Reading a nanobody interface with a RelE/StbE toxin

The starting design is a 125-residue nanobody that sits against the helices and a neighbouring strand of its target, an addiction module toxin of the RelE/StbE family from Bacillota. All structures and binding changes here come from a model's assessment of each variant's interface, not from measurement.

Target sequence: MSYKITYSKAFKKHYKKLSDTEKKQTKKKLKFFIENPTHPSLRTKKIQGTNGIWESSVNMDIRILWFYENNELIFLLDIGHHDILDKY

Starting nanobody, numbered sequentially along the chain: EVQLVESGGGLVQAGGSLRLFCAASGFTRNFLVMAWLRQAPGKRREWVAYIDLLRDIYYADSVRDRFTISRDNAKNTVSLQMNSLKPEDTAIYFCAAATSPIEDQDNVEDQMDHWGQGTQVTVSS

Modelled complex:
Amino acid sequence: MSYKITYSKAFKKHYKKLSDTEKKQTKKKLKFFIENPTHPSLRTKKIQGTNGIWESSVNMDIRILWFYENNELIFLLDIGHHDILDKY
Amino acid sequence: EVQLVESGGGLVQAGGSLRLFCAASGFTRNFLVMAWLRQAPGKRREWVAYIDLLRDIYYADSVRDRFTISRDNAKNTVSLQMNSLKPEDTAIYFCAAATSPIEDQDNVEDQMDHWGQGTQVTVSS
Repeated sequence: MSYKITYSKAFKKHYKKLSDTEKKQTKKKLKFFIENPTHPSLRTKKIQGTNGIWESSVNMDIRILWFYENNELIFLLDIGHHDILDKY
Repeated sequence: EVQLVESGGGLVQAGGSLRLFCAASGFTRNFLVMAWLRQAPGKRREWVAYIDLLRDIYYADSVRDRFTISRDNAKNTVSLQMNSLKPEDTAIYFCAAATSPIEDQDNVEDQMDHWGQGTQVTVSS
């Protein structure tokens, strides 16, 4: 399955606050994410008790929350530290 | 097959403005990077601006504050708004795209995977 990606204002805002190193890591993971959002290096998991929210990892600390918008489109909901789900 | 098609080139007086557009077809995913490069007569092709999927933007020093790059991720399009044009901006402008991040700004051209045919921009005094 291949998808195009969109993202929320929250995602963009929090991405801009990442360090340069974290931004570079995020861009590298986006290449894998676009090709296969369940690629093993992303450690993707479905978040139980949500309406289709998934979590993927940029590194040991940084997480991306996202969902399938439709058959062709992924929506990046938020990015942040590993405790990001506390806000959702 | 992936095709990039530029439009919006033409003749303009110095101080004027043009907007270039580029549309990609034949690729169902996002490009990680979309870029504009230019080649003036007798010169090497040089990068002008590039923008990644998360809209981090980079400009060559010669166009900073005069040109604005933007992209539409859903449509795989990129545009370049060129203001305060000078005769030295005269060149063929190429749209280009990459499926990997740009690692080295000294070699942007070499990191592009797909190229358009170019559109002529001519700035007269």

In the nanobody's CDR1 loop, Arg29, Asn30 and Leu32 cover the target's N-terminal stretch and its helix residues Lys31 and Ile34. In CDR2, Leu54 rests in a hydrophobic patch, while Asp52, Asp56 and Tyr58 gather around target Lys27. CDR3 adds hydrogen bonds to target Lys31, and framework Ala74 makes a backbone hydrogen bond to target Lys4. Each mutation below is made in the best nanobody so far, called the working design, and judged against it.

What happens on changing leucine 32 to isoleucine in CDR1?

Prediction: The mutation is expected to hurt. Leu32 lies against target Lys31 and Ile34, and the mutant cannot be placed reliably. Isoleucine is equally large but branches nearer the backbone, so shape may matter here.

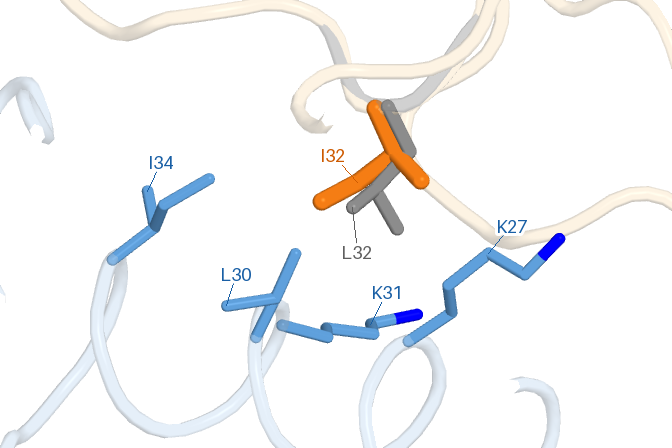
Leucine 32 to isoleucine, with the old side chain in gray, the new one in orange, and target Lys27, Leu30, Lys31 and Ile34 in blue. Each close-up shows one of several predicted models, with close polar atoms joined by dashes; some don't hold up in repeat predictions, and the text doesn't count them.

How does leucine 53 to methionine fare in CDR2?

Prediction: It is predicted to diminish binding. Leu53 only grazes target Tyr7, Leu30 and Ile34, yet methionine leaves the binding arrangement uncertain. Such light contacts do not explain the loss.

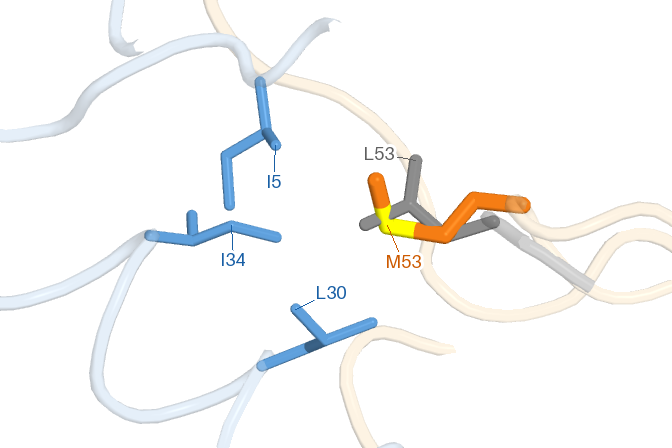
Leucine 53 to methionine, beside target Ile5, Leu30 and Ile34.

What about asparagine 30 to valine in CDR1?

Prediction: This is predicted to be very damaging. Asn30 rests against target Lys4 and hydrogen bonds to the backbone of Ile5 in the same strand. Valine's side chain cannot make that bond, which may be why no dependable complex emerges.

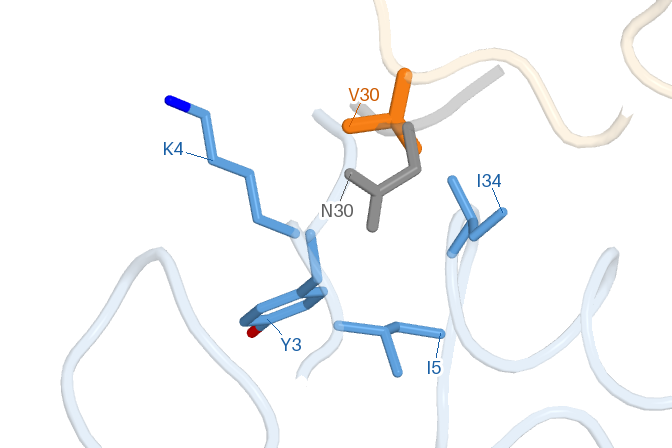
Asparagine 30 to valine, near target Tyr3, Lys4, Ile5 and Ile34.

What follows from leucine 54 to methionine in CDR2?

Prediction: The mutation is predicted to boost binding, and this mutant becomes the working design. Met54 keeps leucine's contacts with target Tyr7, Phe11, Tyr15 and Leu30 and adds a backbone hydrogen bond to target Lys12. Nearby, binder Leu53 gains a backbone hydrogen bond to target Tyr7, though binder Asp56 stops packing against target Tyr15. The longer, flexible side chain may let the loop settle more comfortably on this patch.

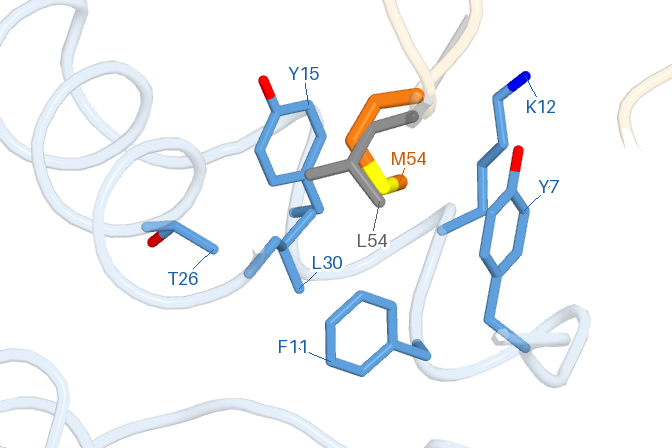
Leucine 54 to methionine, among target Tyr7, Phe11, Lys12, Tyr15, Thr26 and Leu30.

And if the same position goes from methionine 54 to glutamine?

Prediction: Glutamine is expected to hurt badly. The mutant has no trustworthy placement. Glutamine has roughly methionine's reach, but its polar amide is probably a poor match for the aromatic rings and leucine that Met54 touches.

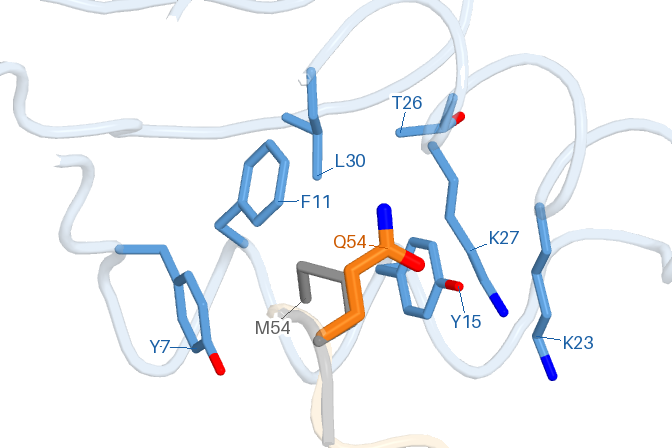
Methionine 54 to glutamine, overlaid on the earlier design's pose, with target residues including Tyr7, Phe11, Tyr15 and Leu30.

What does aspartate 56 to isoleucine do in CDR2?

Prediction: It is predicted to diminish binding sharply. Asp56 hydrogen bonds to target Tyr15 and forms a salt bridge with target Lys27. A hydrocarbon side chain can do neither, a likely reason the mutant's position is unresolved.

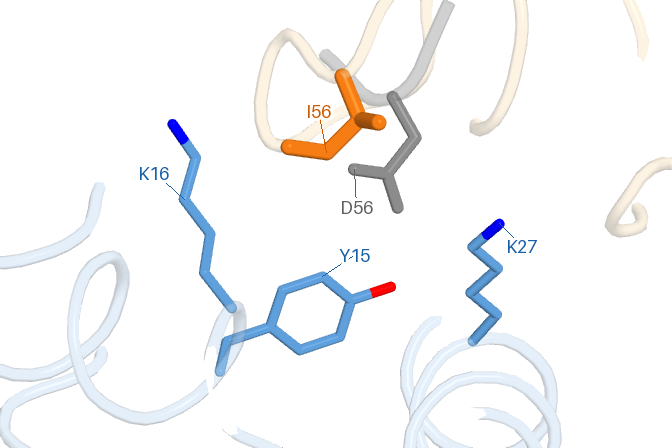
Aspartate 56 to isoleucine, beside target Tyr15, Lys16 and Lys27.

How does CDR2 respond to changing aspartate 52 to tyrosine?

Prediction: The swap is predicted to be highly damaging. Asp52 lies against target Lys27 and pairs with its positive charge. Tyrosine gives no convincing complex, plausibly because it removes the charge and brings a large ring.

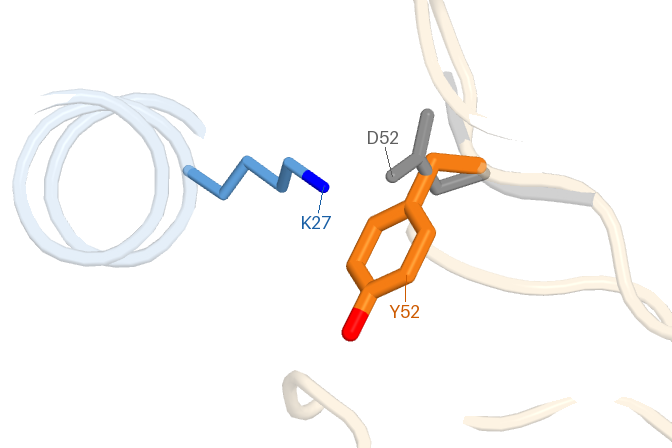
Aspartate 52 to tyrosine, overlaid on the earlier design's pose, with target Lys27.

Back in CDR1, what comes of asparagine 30 to tryptophan?

Prediction: This mutation is expected to hurt a great deal. With the small amide gone from target Lys4 and Ile5, the nanobody cannot be positioned with confidence. Since valine also fares poorly, the strand seems to favor a compact hydrogen-bonding partner.

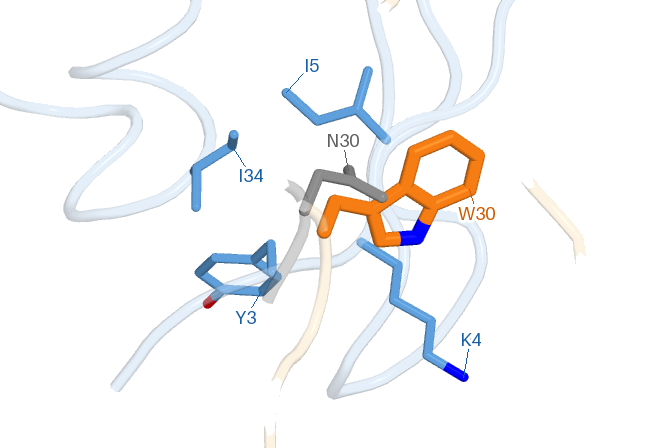
Asparagine 30 to tryptophan, near target Tyr3, Lys4, Ile5 and Ile34.

What is the effect of leucine 53 to aspartate in CDR2?

Prediction: Aspartate is predicted to be damaging. The backbone hydrogen bond to target Tyr7 gives way to a glancing contact, and the nanobody shifts. Its Arg29 leaves target Ser2 and Ile34 for Lys4, against which its Asn30 no longer packs. Binder Asp56 gains a salt bridge to target Lys23 and binder Pro101 meets target Lys31, apparently without making up the loss. A charge may sit poorly beside this largely nonpolar surface.

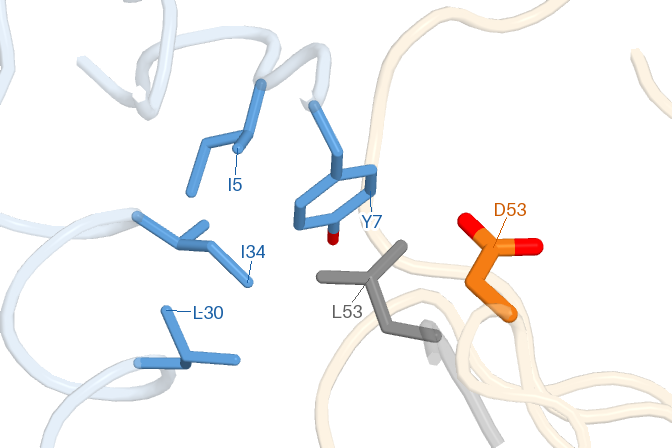
Leucine 53 to aspartate, with target Ile5, Tyr7, Leu30 and Ile34.

In CDR3, what happens with serine 100 to leucine?

Prediction: Leucine is predicted to diminish binding greatly. Ser100 hydrogen bonds to target Lys31, whereas the mutant finds no reliable fit. A larger, nonpolar side chain probably crowds the lysine while offering its charged tip nothing.

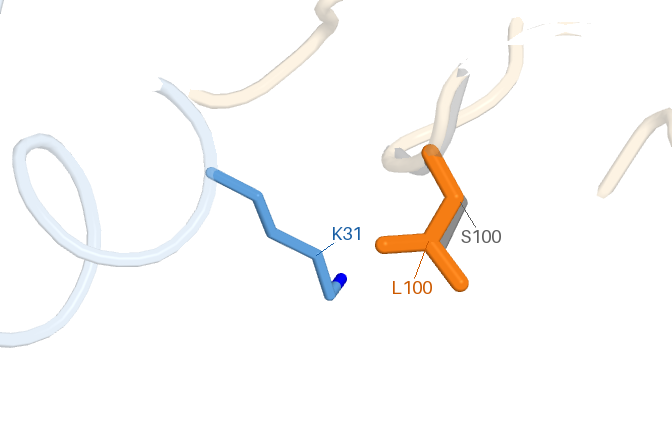
Serine 100 to leucine, overlaid on the earlier design's pose, with target Lys31.

What about serine 100 to aspartate?

Prediction: This is predicted to be tolerated, with binding about unchanged, and the working design keeps serine. Asp100 packs against target Lys31 and replaces the hydrogen bond with a salt bridge. A charge pair need not beat a hydrogen bond, perhaps because charged groups pay more to shed water.

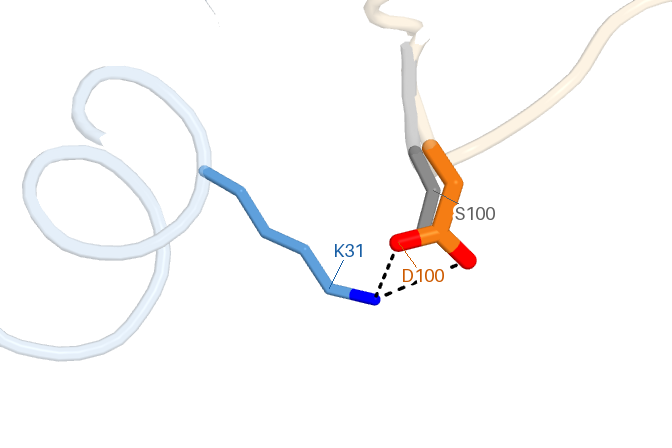
Serine 100 to aspartate, beside target Lys31.

Further along CDR3, how does glutamate 103 to tryptophan fare?

Prediction: It is expected to hurt severely. In the working design, Glu103 forms a salt bridge with target Lys28. Tryptophan leaves the complex in doubt, suggesting that a broad neutral ring cannot stand in for the charge.

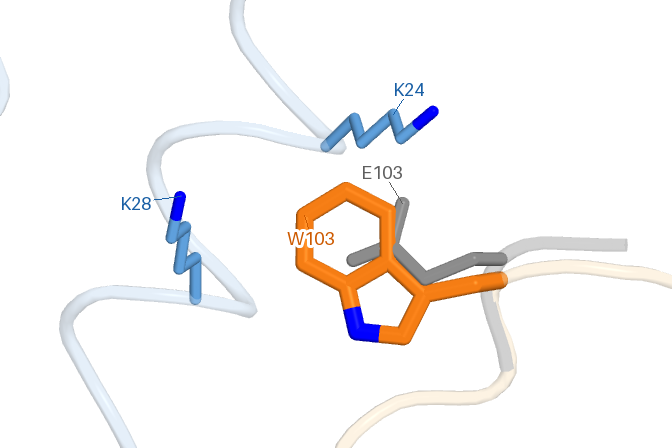
Glutamate 103 to tryptophan, near target Lys24 and Lys28.

What results from aspartate 52 to threonine in CDR2?

Prediction: Threonine is predicted to be very damaging. It cannot form Asp52's salt bridge with target Lys27, and no clear binding arrangement appears. Because threonine is small, bulk alone seems unlikely to explain the losses at this position.

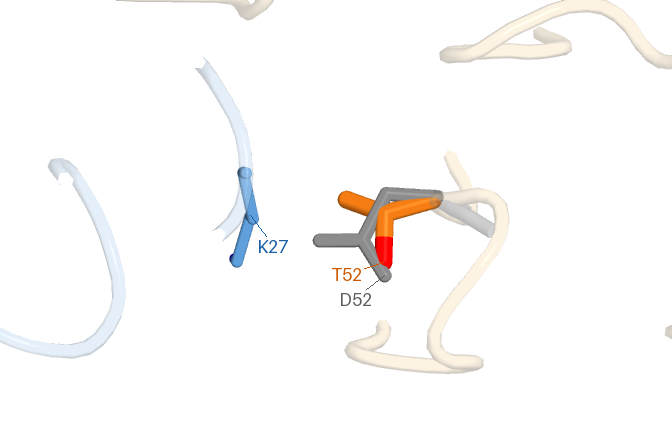
Aspartate 52 to threonine, overlaid on the earlier design's pose, with target Lys27.

How does CDR1 take leucine 32 to threonine?

Prediction: The mutation is predicted to diminish binding steeply. Leu32 leans on target Lys31, and the mutant's placement is uncertain. Shorter and more polar, threonine probably covers the lysine's hydrocarbon stem less well.

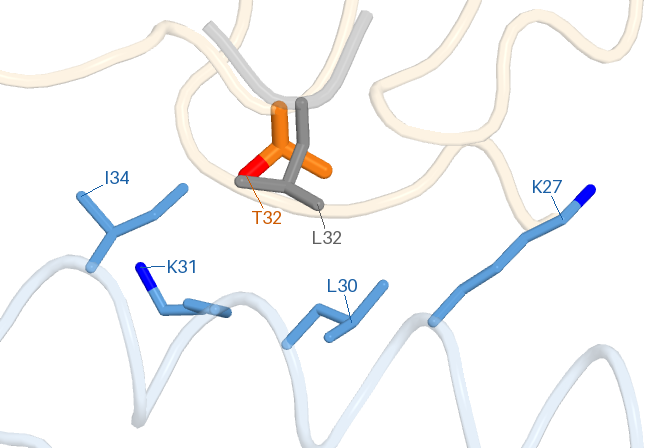
Leucine 32 to threonine, with target Lys27, Leu30, Lys31 and Ile34.

What does aspartate 52 to tryptophan bring to CDR2?

Prediction: Tryptophan is expected to hurt greatly. It yields no credible complex and has no charge to offer target Lys27. Tyrosine, threonine and tryptophan differ widely in size but all lack a carboxylate, which points to the salt bridge as the important feature.

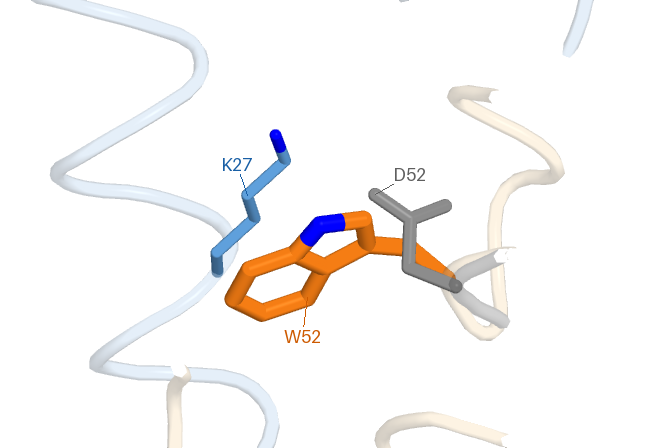
Aspartate 52 to tryptophan, beside target Lys27.

What happens on changing arginine 29 to glycine in CDR1?

Prediction: This is predicted to be highly advantageous, and the mutant becomes the working design, with Met54 retained. Arg29 lies against target Ser2 and Ile34, while Gly29 only brushes those residues, Tyr3 and Lys4. Elsewhere, binder Thr28 takes over from Ala74 in making a backbone hydrogen bond to target Lys4, and binder Leu53 now packs against target Ile5. Glycine may let the loop fit the strand more closely, and removing a positive charge may ease repulsion from this lysine-rich target.

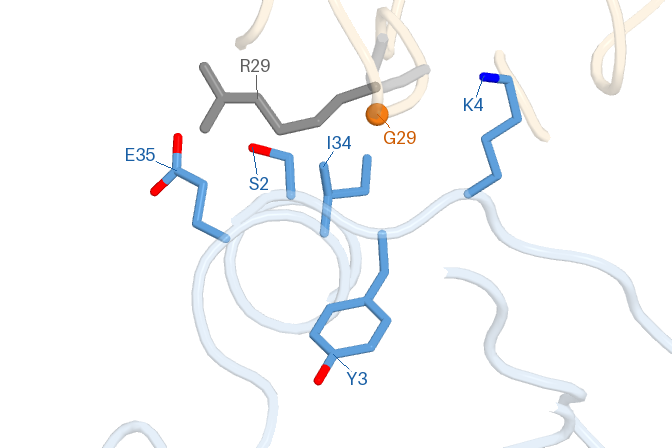
Arginine 29 to glycine, near target Ser2, Tyr3, Lys4, Ile34 and Glu35.

What follows from arginine 55 to lysine in CDR2?

Prediction: Lysine is expected to help, and it joins the working design. Arg55 hydrogen bonds to target Tyr7, whereas Lys55 merely skims target Tyr7 and Lys12. The backbone hydrogen bond to target Lys4 passes from binder Thr28 back to Ala74. These contacts do not readily explain the gain.

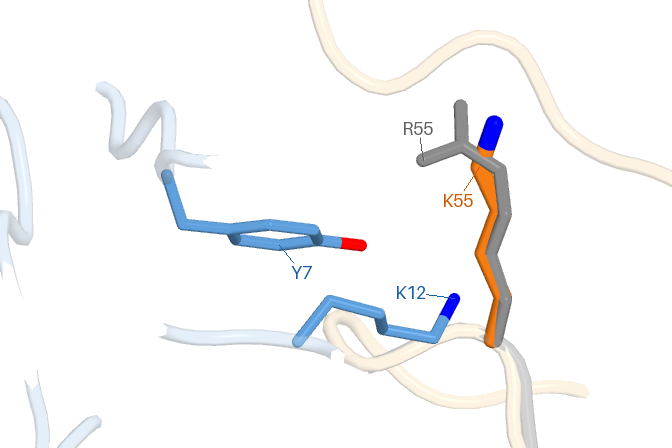
Arginine 55 to lysine, beside target Tyr7 and Lys12.

How does leucine 32 to tryptophan fare in CDR1?

Prediction: It is predicted to be severely damaging. Leu32 fits against target Lys31 and Ile34, and with tryptophan the nanobody has no dependable placement. The ring may be too large for a site that also disfavors isoleucine and threonine.

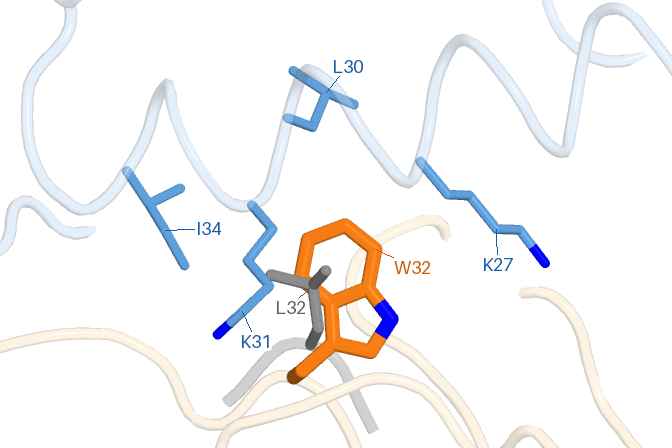
Leucine 32 to tryptophan, with target Lys27, Leu30, Lys31 and Ile34.

The best design overall carries arginine 29 to glycine, leucine 54 to methionine and arginine 55 to lysine. It is predicted to bind far better than the start, and its interface is modelled with confidence.

Final sequence: EVQLVESGGGLVQAGGSLRLFCAASGFTGNFLVMAWLRQAPGKRREWVAYIDLMKDIYYADSVRDRFTISRDNAKNTVSLQMNSLKPEDTAIYFCAAATSPIEDQDNVEDQMDHWGQGTQVTVSS

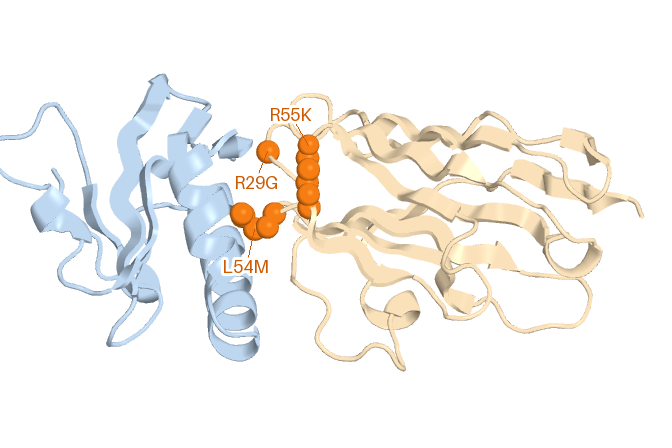
The whole final complex, with the target in pale blue, the binder in pale orange and the side chains that differ from the start as orange spheres.

The predictions favor a binder that meets the target's helical lysines with acidic or polar partners: Asp52 and Asp56 for target Lys27, Glu103 for target Lys28, and serine or aspartate at position 100 for target Lys31. Nonpolar packing appears sensitive to shape. The preferred binder residues are methionine at 54 for the aromatic patch, leucine at 32 against the helix and leucine at 53 beside the strand.

Along that strand, the predictions favor binder Asn30 for its hydrogen bond to the target backbone, with glycine next to it at 29. At binder position 55 they prefer lysine to arginine. They argue against replacing the interface acids with neutral side chains, putting polar groups at 32, 53 or 54, enlarging 32 to tryptophan, or trading the small hydrogen-bonding residues at 30 and 100 for hydrophobic ones.